# A minibinder for an HTH lysR-type domain

The target is an HTH lysR-type domain-containing protein from Gammaproteobacteria.

Target sequence: MNKLRHMSLFAHIVESGSITAAAQSLDLSKSVVSQHLKSLEQDLGVTLLKRTTRRQSLTFAGKAFYEQCKVLNQTAQHAWHEAQ

Starting binder: SRRSRRRRYRRIKRAFEDLLRDNKDEFVSALRRNKGNPKAIRRILRLFFRGAIQQNPGLLSDDDDDDDDDDDDEDDDFEDTADMMLELIRAAA

All structures and effects described here were computed, not measured.

## Contacts along both binder helices

Think of the first mutant, arginine 43 to methionine with leucine 47 to isoleucine, as a large predicted downgrade to binding. In the binder's second helix, Arg43 had hydrogen-bonded to the backbone of target Asp43 and Leu44, while Leu47 lay against target Ala61, Ala64 and Phe65. Methionine cannot donate those bonds and isoleucine branches closer to the backbone, so either swap may explain why no reliable complex emerged.

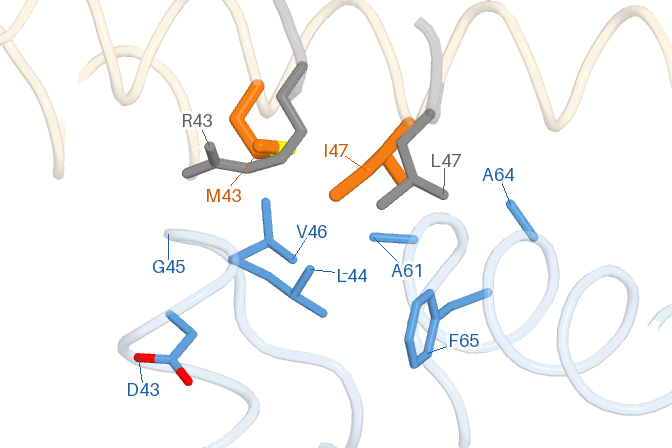
Arginine 43 to methionine and leucine 47 to isoleucine near target Asp43, Leu44 and Phe65, with old side chains gray, new ones orange and target residues blue. The close-ups each come from a single predicted structure, whose polar contacts are dashed; the text follows the consensus of the predictions, so the two can differ.

The phenylalanine 48 to aspartate mutant, also built from the starting design, was predicted to be the weaker binder. The second-helix ring had rested on target Phe60 and Ala61. A small, charged side chain probably suited that nonpolar surface poorly, and the binder's placement became uncertain.

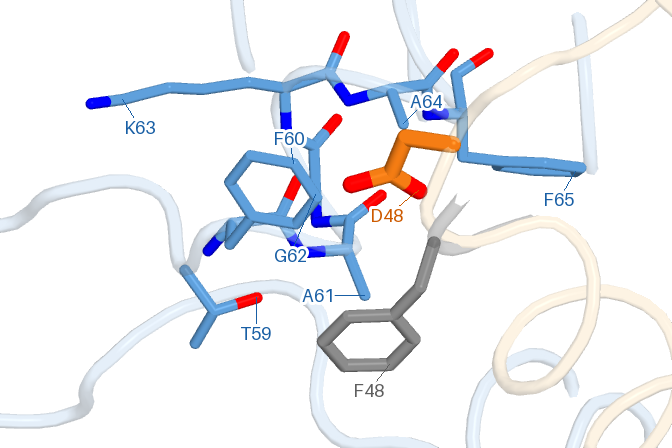
Phenylalanine 48 to aspartate, overlaid on the earlier pose near target Phe60 and Ala61.

Asparagine 23 to glutamine with glutamate 26 to methionine was expected to weaken binding greatly. Both first-helix residues had touched target Phe60, and Glu26 also hydrogen-bonded to target Thr59 and the backbone of Phe60 and Ala61. No clear pose remained. Methionine gave up those bonds, but the longer side chain at 23 could also have mattered.

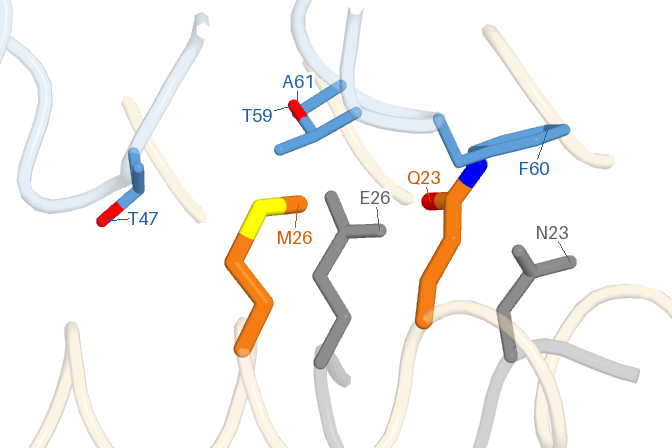
Asparagine 23 to glutamine and glutamate 26 to methionine, overlaid on the earlier pose near target Thr59, Phe60 and Ala61.

Predicted binding after leucine 19 to arginine and asparagine 34 to aspartate was much weaker. In the first helix, Leu19 had leaned on target Phe60 and Asn34 had bonded to the backbone of target Gly45. Aspartate cannot donate a hydrogen bond as an amide does, and arginine put a charge at a nonpolar contact. Either might have unsettled the complex.

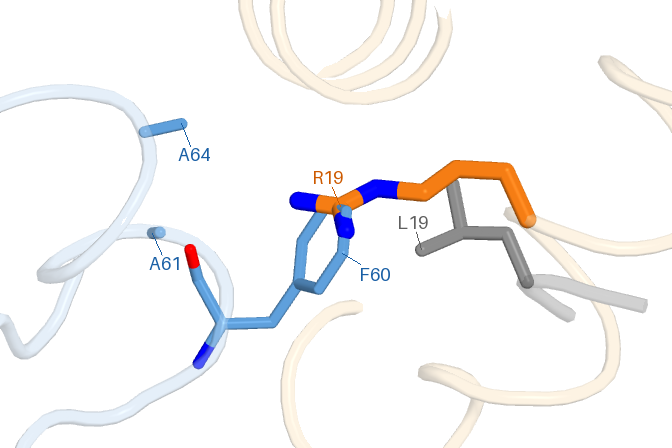
Leucine 19 to arginine, overlaid on the earlier pose near target Phe60.

The combination of asparagine 34 to proline, isoleucine 44 to threonine and alanine 52 to valine amounted to a large predicted downgrade. Proline removed the amide that bonded to target Gly45 and may have distorted the first helix. In the second, threonine offered less nonpolar surface than Ile44 had to target Val46, while Ala52 had only grazed target Phe60. No dependable structure was available to separate these effects.

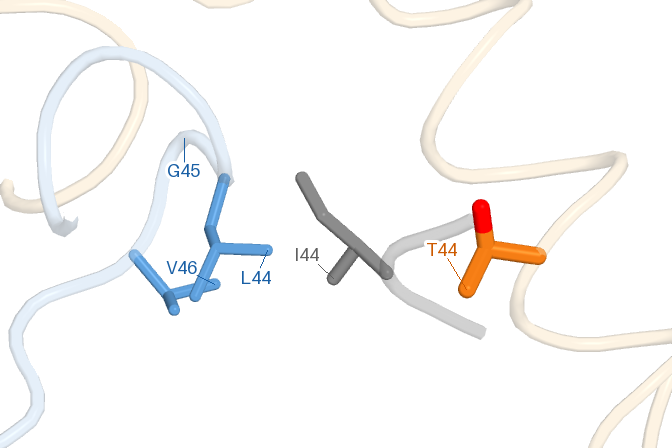
Isoleucine 44 to threonine, overlaid on the earlier pose near target Gly45 and Val46.

## The Phe60 and Ala64 face

The mutant with valine 28 to isoleucine, glycine 51 to valine and glutamine 54 to arginine was modelled as a far weaker binder than the start, with no settled position. Binder Val28 had made no steady target contact. Gly51 sat just within reach of target Phe60 and Ala64, where valine may have lacked room. Gln54 had bonded to the backbone of target Ala64 and touched Glu67, an arrangement arginine might not reproduce.

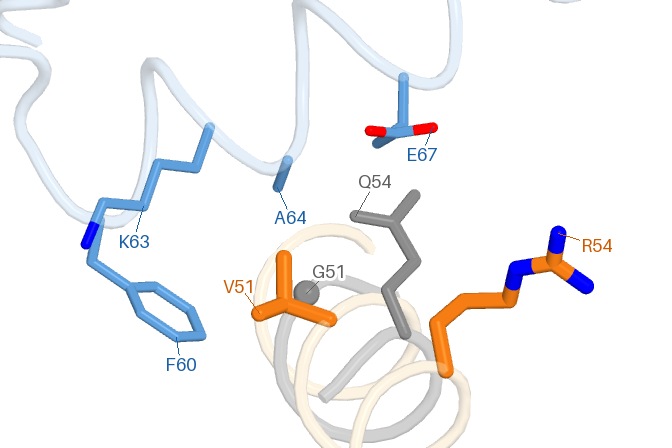
Glycine 51 to valine and glutamine 54 to arginine, overlaid on the earlier pose near target Phe60, Ala64 and Glu67.

Alanine 52 to leucine was expected to improve binding greatly, and this mutant became the current lead. The contacts explained little: like alanine, this second-helix leucine only brushed target Phe60, although binder Arg33 newly met target Val46. The larger side chain may have steadied the binder's helices.

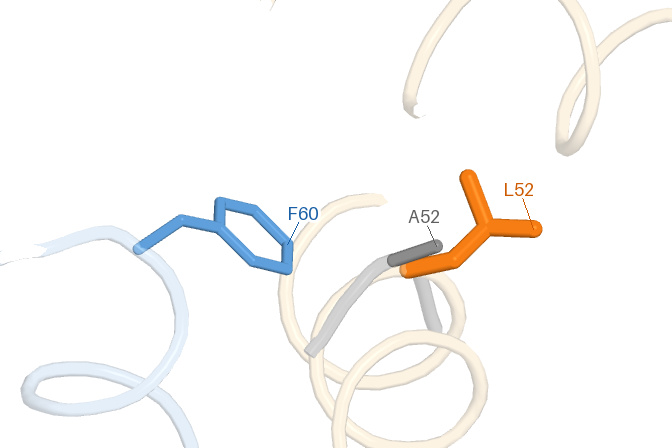
Alanine 52 to leucine beside target Phe60.

Predicted binding after alanine 40 to lysine, glutamine 54 to leucine and glutamine 55 to glutamate was stronger, and all three second-helix swaps joined the current lead. Where alanine had made no steady contact, Lys40 reached the backbone of target Gln42 and Asp43, plausibly because carbonyls at a helix end welcome a positive donor. Leu54 gave up the bond to target Ala64 but stayed against Glu67, and Glu55 stayed on target Phe60. Binder Ile44 also gained contact with target Gly45, while Arg33 left target Val46. No one swap could be credited.

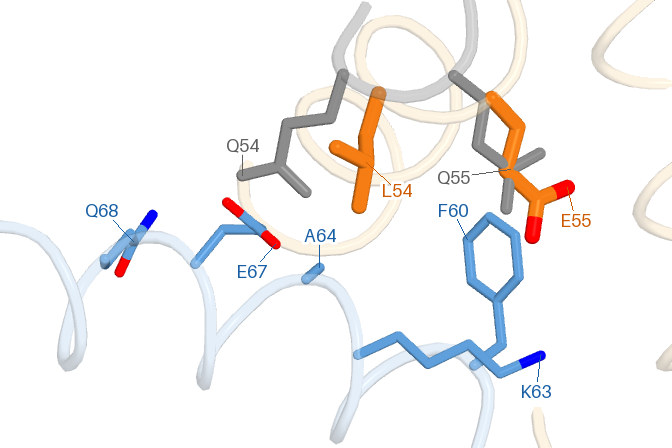
Glutamine 54 to leucine and glutamine 55 to glutamate near target Phe60, Ala64 and Glu67.

## Thr59 and the loop from Gly45 to Thr47

Think of glutamate 26 to aspartate, arginine 33 to glutamate and asparagine 34 to arginine as a steep predicted downgrade from the current lead. These first-helix residues had hydrogen-bonded to the target, Glu26 around Thr59, Arg33 at Thr47 and Asn34 at Gly45. Shortening one, reversing the charge of another and enlarging the third could have disrupted those bonds, and no convincing complex formed.

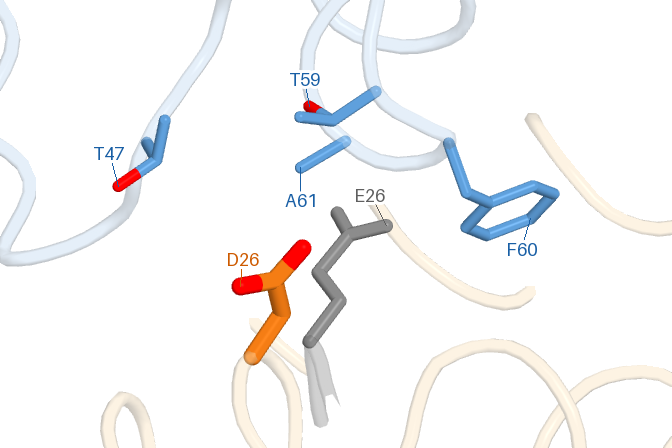
Glutamate 26 to aspartate near target Thr59, Phe60 and Ala61.

The mutant carrying glutamate 26 to glutamine, leucine 47 to alanine and glutamate 55 to serine was predicted to bind far more weakly than the current lead. Glutamine kept the length at 26 but lost the charge beside the target's backbone. Alanine and serine left less to cover target Ala64 and Phe65, and Phe60, respectively. The docking was uncertain and the cause unresolved.

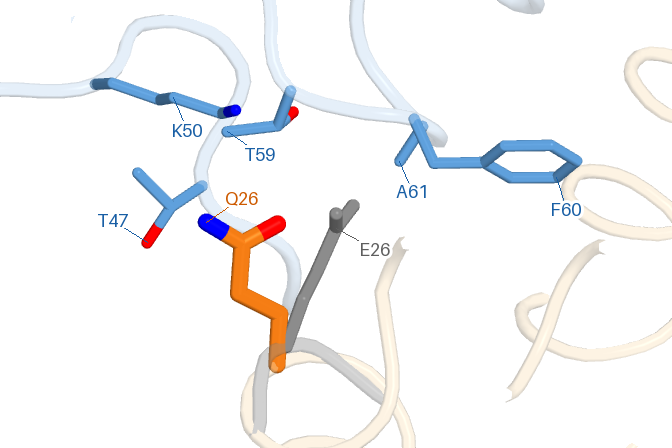
Glutamate 26 to glutamine, overlaid on the earlier pose near target Thr59, Phe60 and Ala61.

Isoleucine 44 to glutamine was expected to weaken binding sharply, and it gave no trustworthy pose. Binder Ile44 had covered target Gly45 and Val46. This lone swap suggested that the loop needs a nonpolar partner here, consistent with the earlier mutant containing threonine.

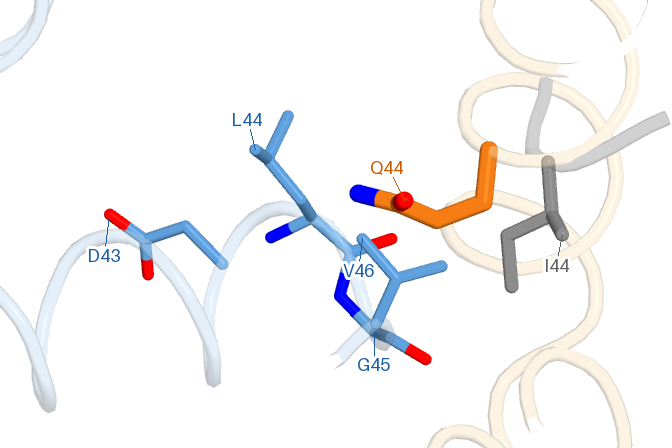
Isoleucine 44 to glutamine, overlaid on the earlier pose near target Gly45 and Val46.

Computed binding after alanine 30 to arginine was also much weaker. This first-helix alanine had only skimmed target Gly45 and Val46, yet replacing it left the binder without a clear placement. The light contact probably marked a tight space that could not take a long, charged side chain.

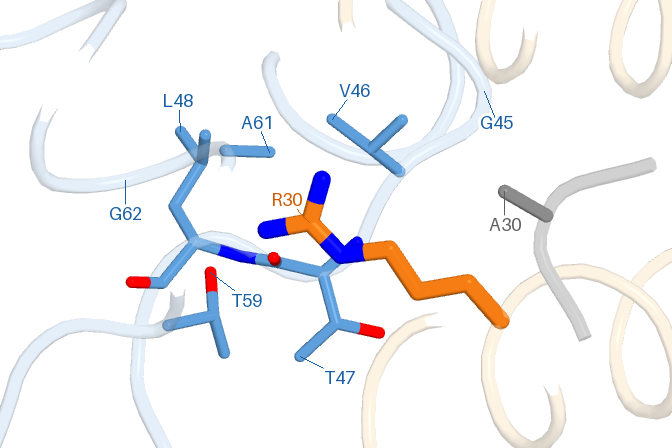
Alanine 30 to arginine, overlaid on the earlier pose near target Gly45, Val46 and Thr47.

## Around Phe60 and the helix end at Asp43

Leucine 19 to phenylalanine with glutamate 26 to alanine came out as a large predicted downgrade. Binder Leu19 had touched target Phe60, where a ring may have been too bulky. Alanine removed both the hydrogen bonds and most of the surface that Glu26 presented around target Thr59. The complex was too uncertain to show which mattered.

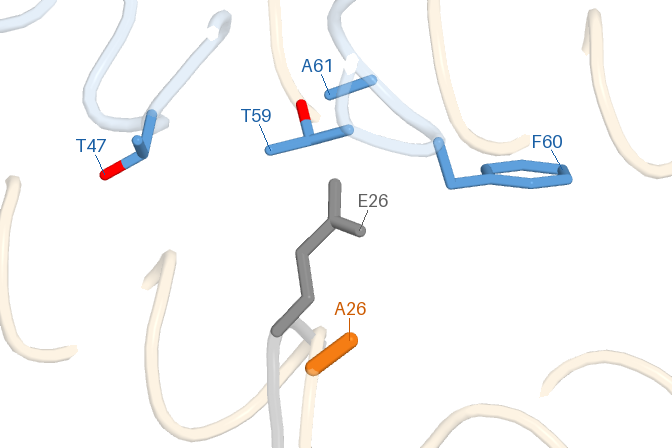
Glutamate 26 to alanine, overlaid on the earlier pose near target Thr59, Phe60 and Ala61.

The mutant with lysine 40 to serine, leucine 52 to alanine and glutamate 55 to glutamine was predicted to be far weaker than the current lead, though it still docked. Serine lost the bonds to target Gln42 and Asp43, and binder Ile44 left target Gly45, while binder Arg43 gained backbone bonds to target Asp43 and Leu44. Contacts at 52 and 55 were unchanged. Undoing Leu52 probably contributed, given its earlier effect alone.

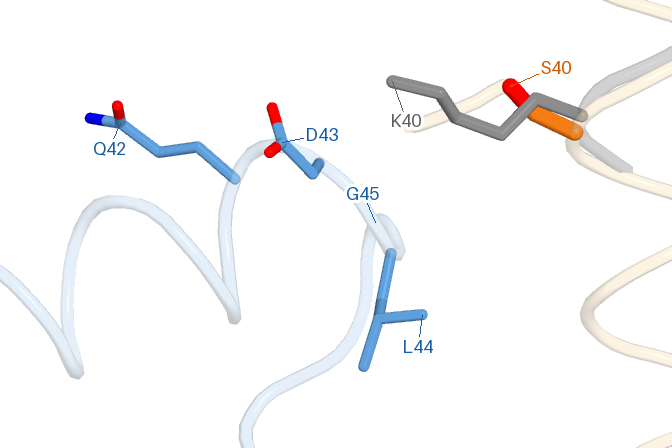
Lysine 40 to serine near target Gln42 and Asp43.

Glutamate 26 to asparagine with phenylalanine 48 to valine was expected to weaken binding severely. Both binder residues had met target Phe60 and Ala61, and both replacements were smaller. Reduced coverage of that patch could explain the lack of a well-defined complex.

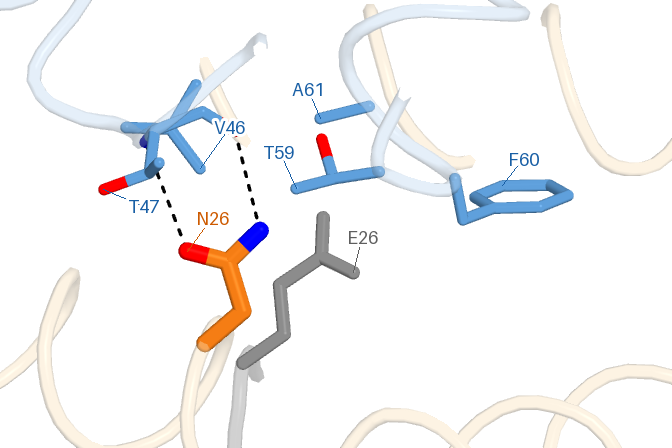
Glutamate 26 to asparagine near target Thr59, Phe60 and Ala61.

Predicted binding after asparagine 23 to histidine and glutamate 26 to phenylalanine was about the same, so the current lead stood. His23 kept the contact with target Phe60. Phe26 made no hydrogen bonds but lay across target Thr59, Phe60 and Ala61, and binder Phe27 joined in on Phe60. Binder Arg33, Lys40 and Phe48 lost their links to target Thr47, Asp43 and Ala61, respectively. Aromatic packing apparently made up the difference, so the bonds of Glu26 were dispensable, at least alongside His23.

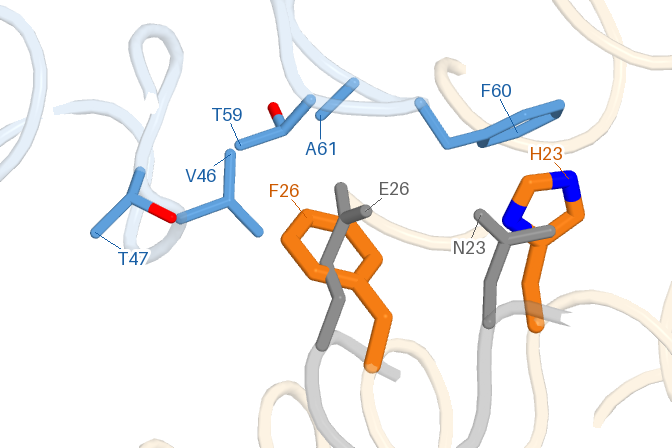
Asparagine 23 to histidine and glutamate 26 to phenylalanine near target Thr59, Phe60 and Ala61.

Think of leucine 19 to alanine with arginine 33 to asparagine as a predicted upgrade, and both swaps entered the current lead. Ala19 still touched target Phe60, and binder Phe27 now reached that ring too, perhaps because the smaller residue made room. Asn33 made no steady contact where arginine had bonded to target Thr47. Binder Glu26 also lost its bond to target Thr59, Phe48 left target Ala61 and Glu55 left target Phe60. With these losses, the contacts did not fully explain the gain.

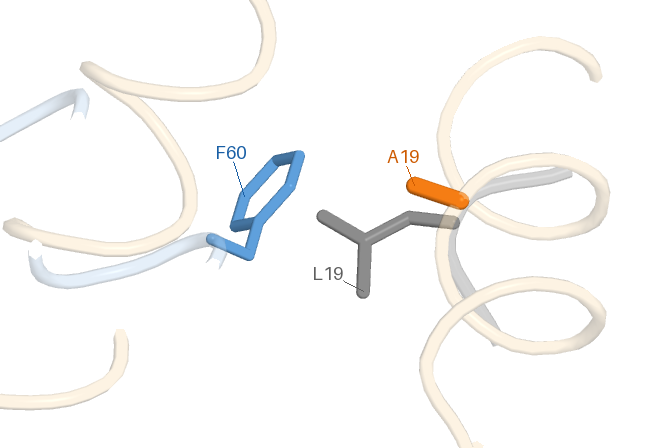
Leucine 19 to alanine beside target Phe60.

The phenylalanine 16 to leucine mutant was predicted to be neither stronger nor weaker than the current lead, and was not carried forward. Neither side chain at this first-helix position steadily touched the target. Binder Leu52 settled against target Phe60, with no evident benefit.

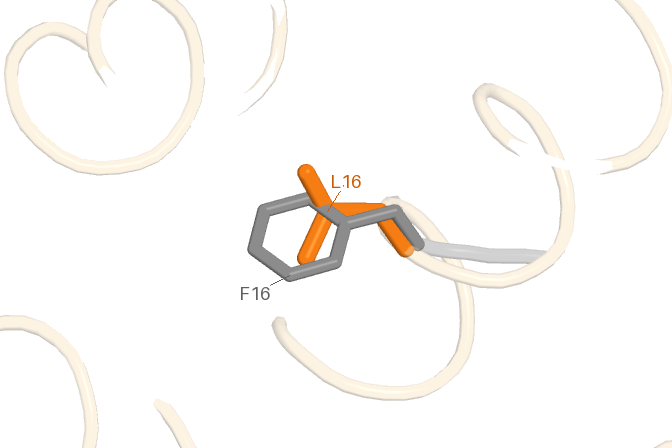
Phenylalanine 16 to leucine, with no target residue near enough to draw.

## The assembled interface

The best design carried Ala19, Asn33, Lys40, Leu52, Leu54 and Glu55. It had a confidently modelled interface and was predicted to bind far better than the start.

Final binder: SRRSRRRRYRRIKRAFEDALRDNKDEFVSALRNNKGNPKKIRRILRLFFRGLILENPGLLSDDDDDDDDDDDDEDDDFEDTADMMLELIRAAA

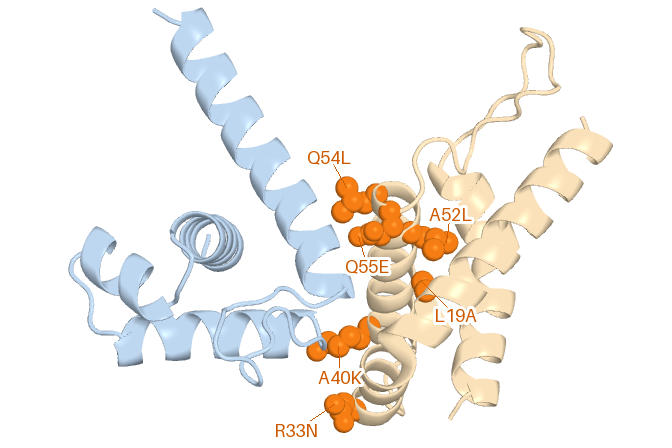
The whole final complex, with the target pale blue, the binder pale orange and side chains changed from the start as orange spheres.

The predictions favored surrounding target Phe60, here with binder Ala19, Asn23, Glu26, Phe27 and Phe48. They favored a large nonpolar residue at binder position 48 and leucine at 52, despite the latter's light contact. Position 26 accommodated glutamate bonding to the backbone of target Phe60 and Ala61, or phenylalanine when paired with His23. Along the same target helix, binder Leu47 covered Ala61, Ala64 and Phe65, and Leu54 met Lys63 and Glu67.

At the target's loop and the helix end before it, the preferred arrangement had nonpolar binder Ile44 on Gly45 and Val46, a small residue at binder position 30, and hydrogen-bond donors at 34 and 40 for the backbone of target Gly45, Gln42 and Asp43. The clearest things to avoid, each predicted from a single swap, were a long charged side chain at binder position 30, a polar one at 44 and a small acidic one at 48. The preferences at 19, 23, 26, 34, 40, 47 and 54 were less certain, because those positions only ever changed in combination.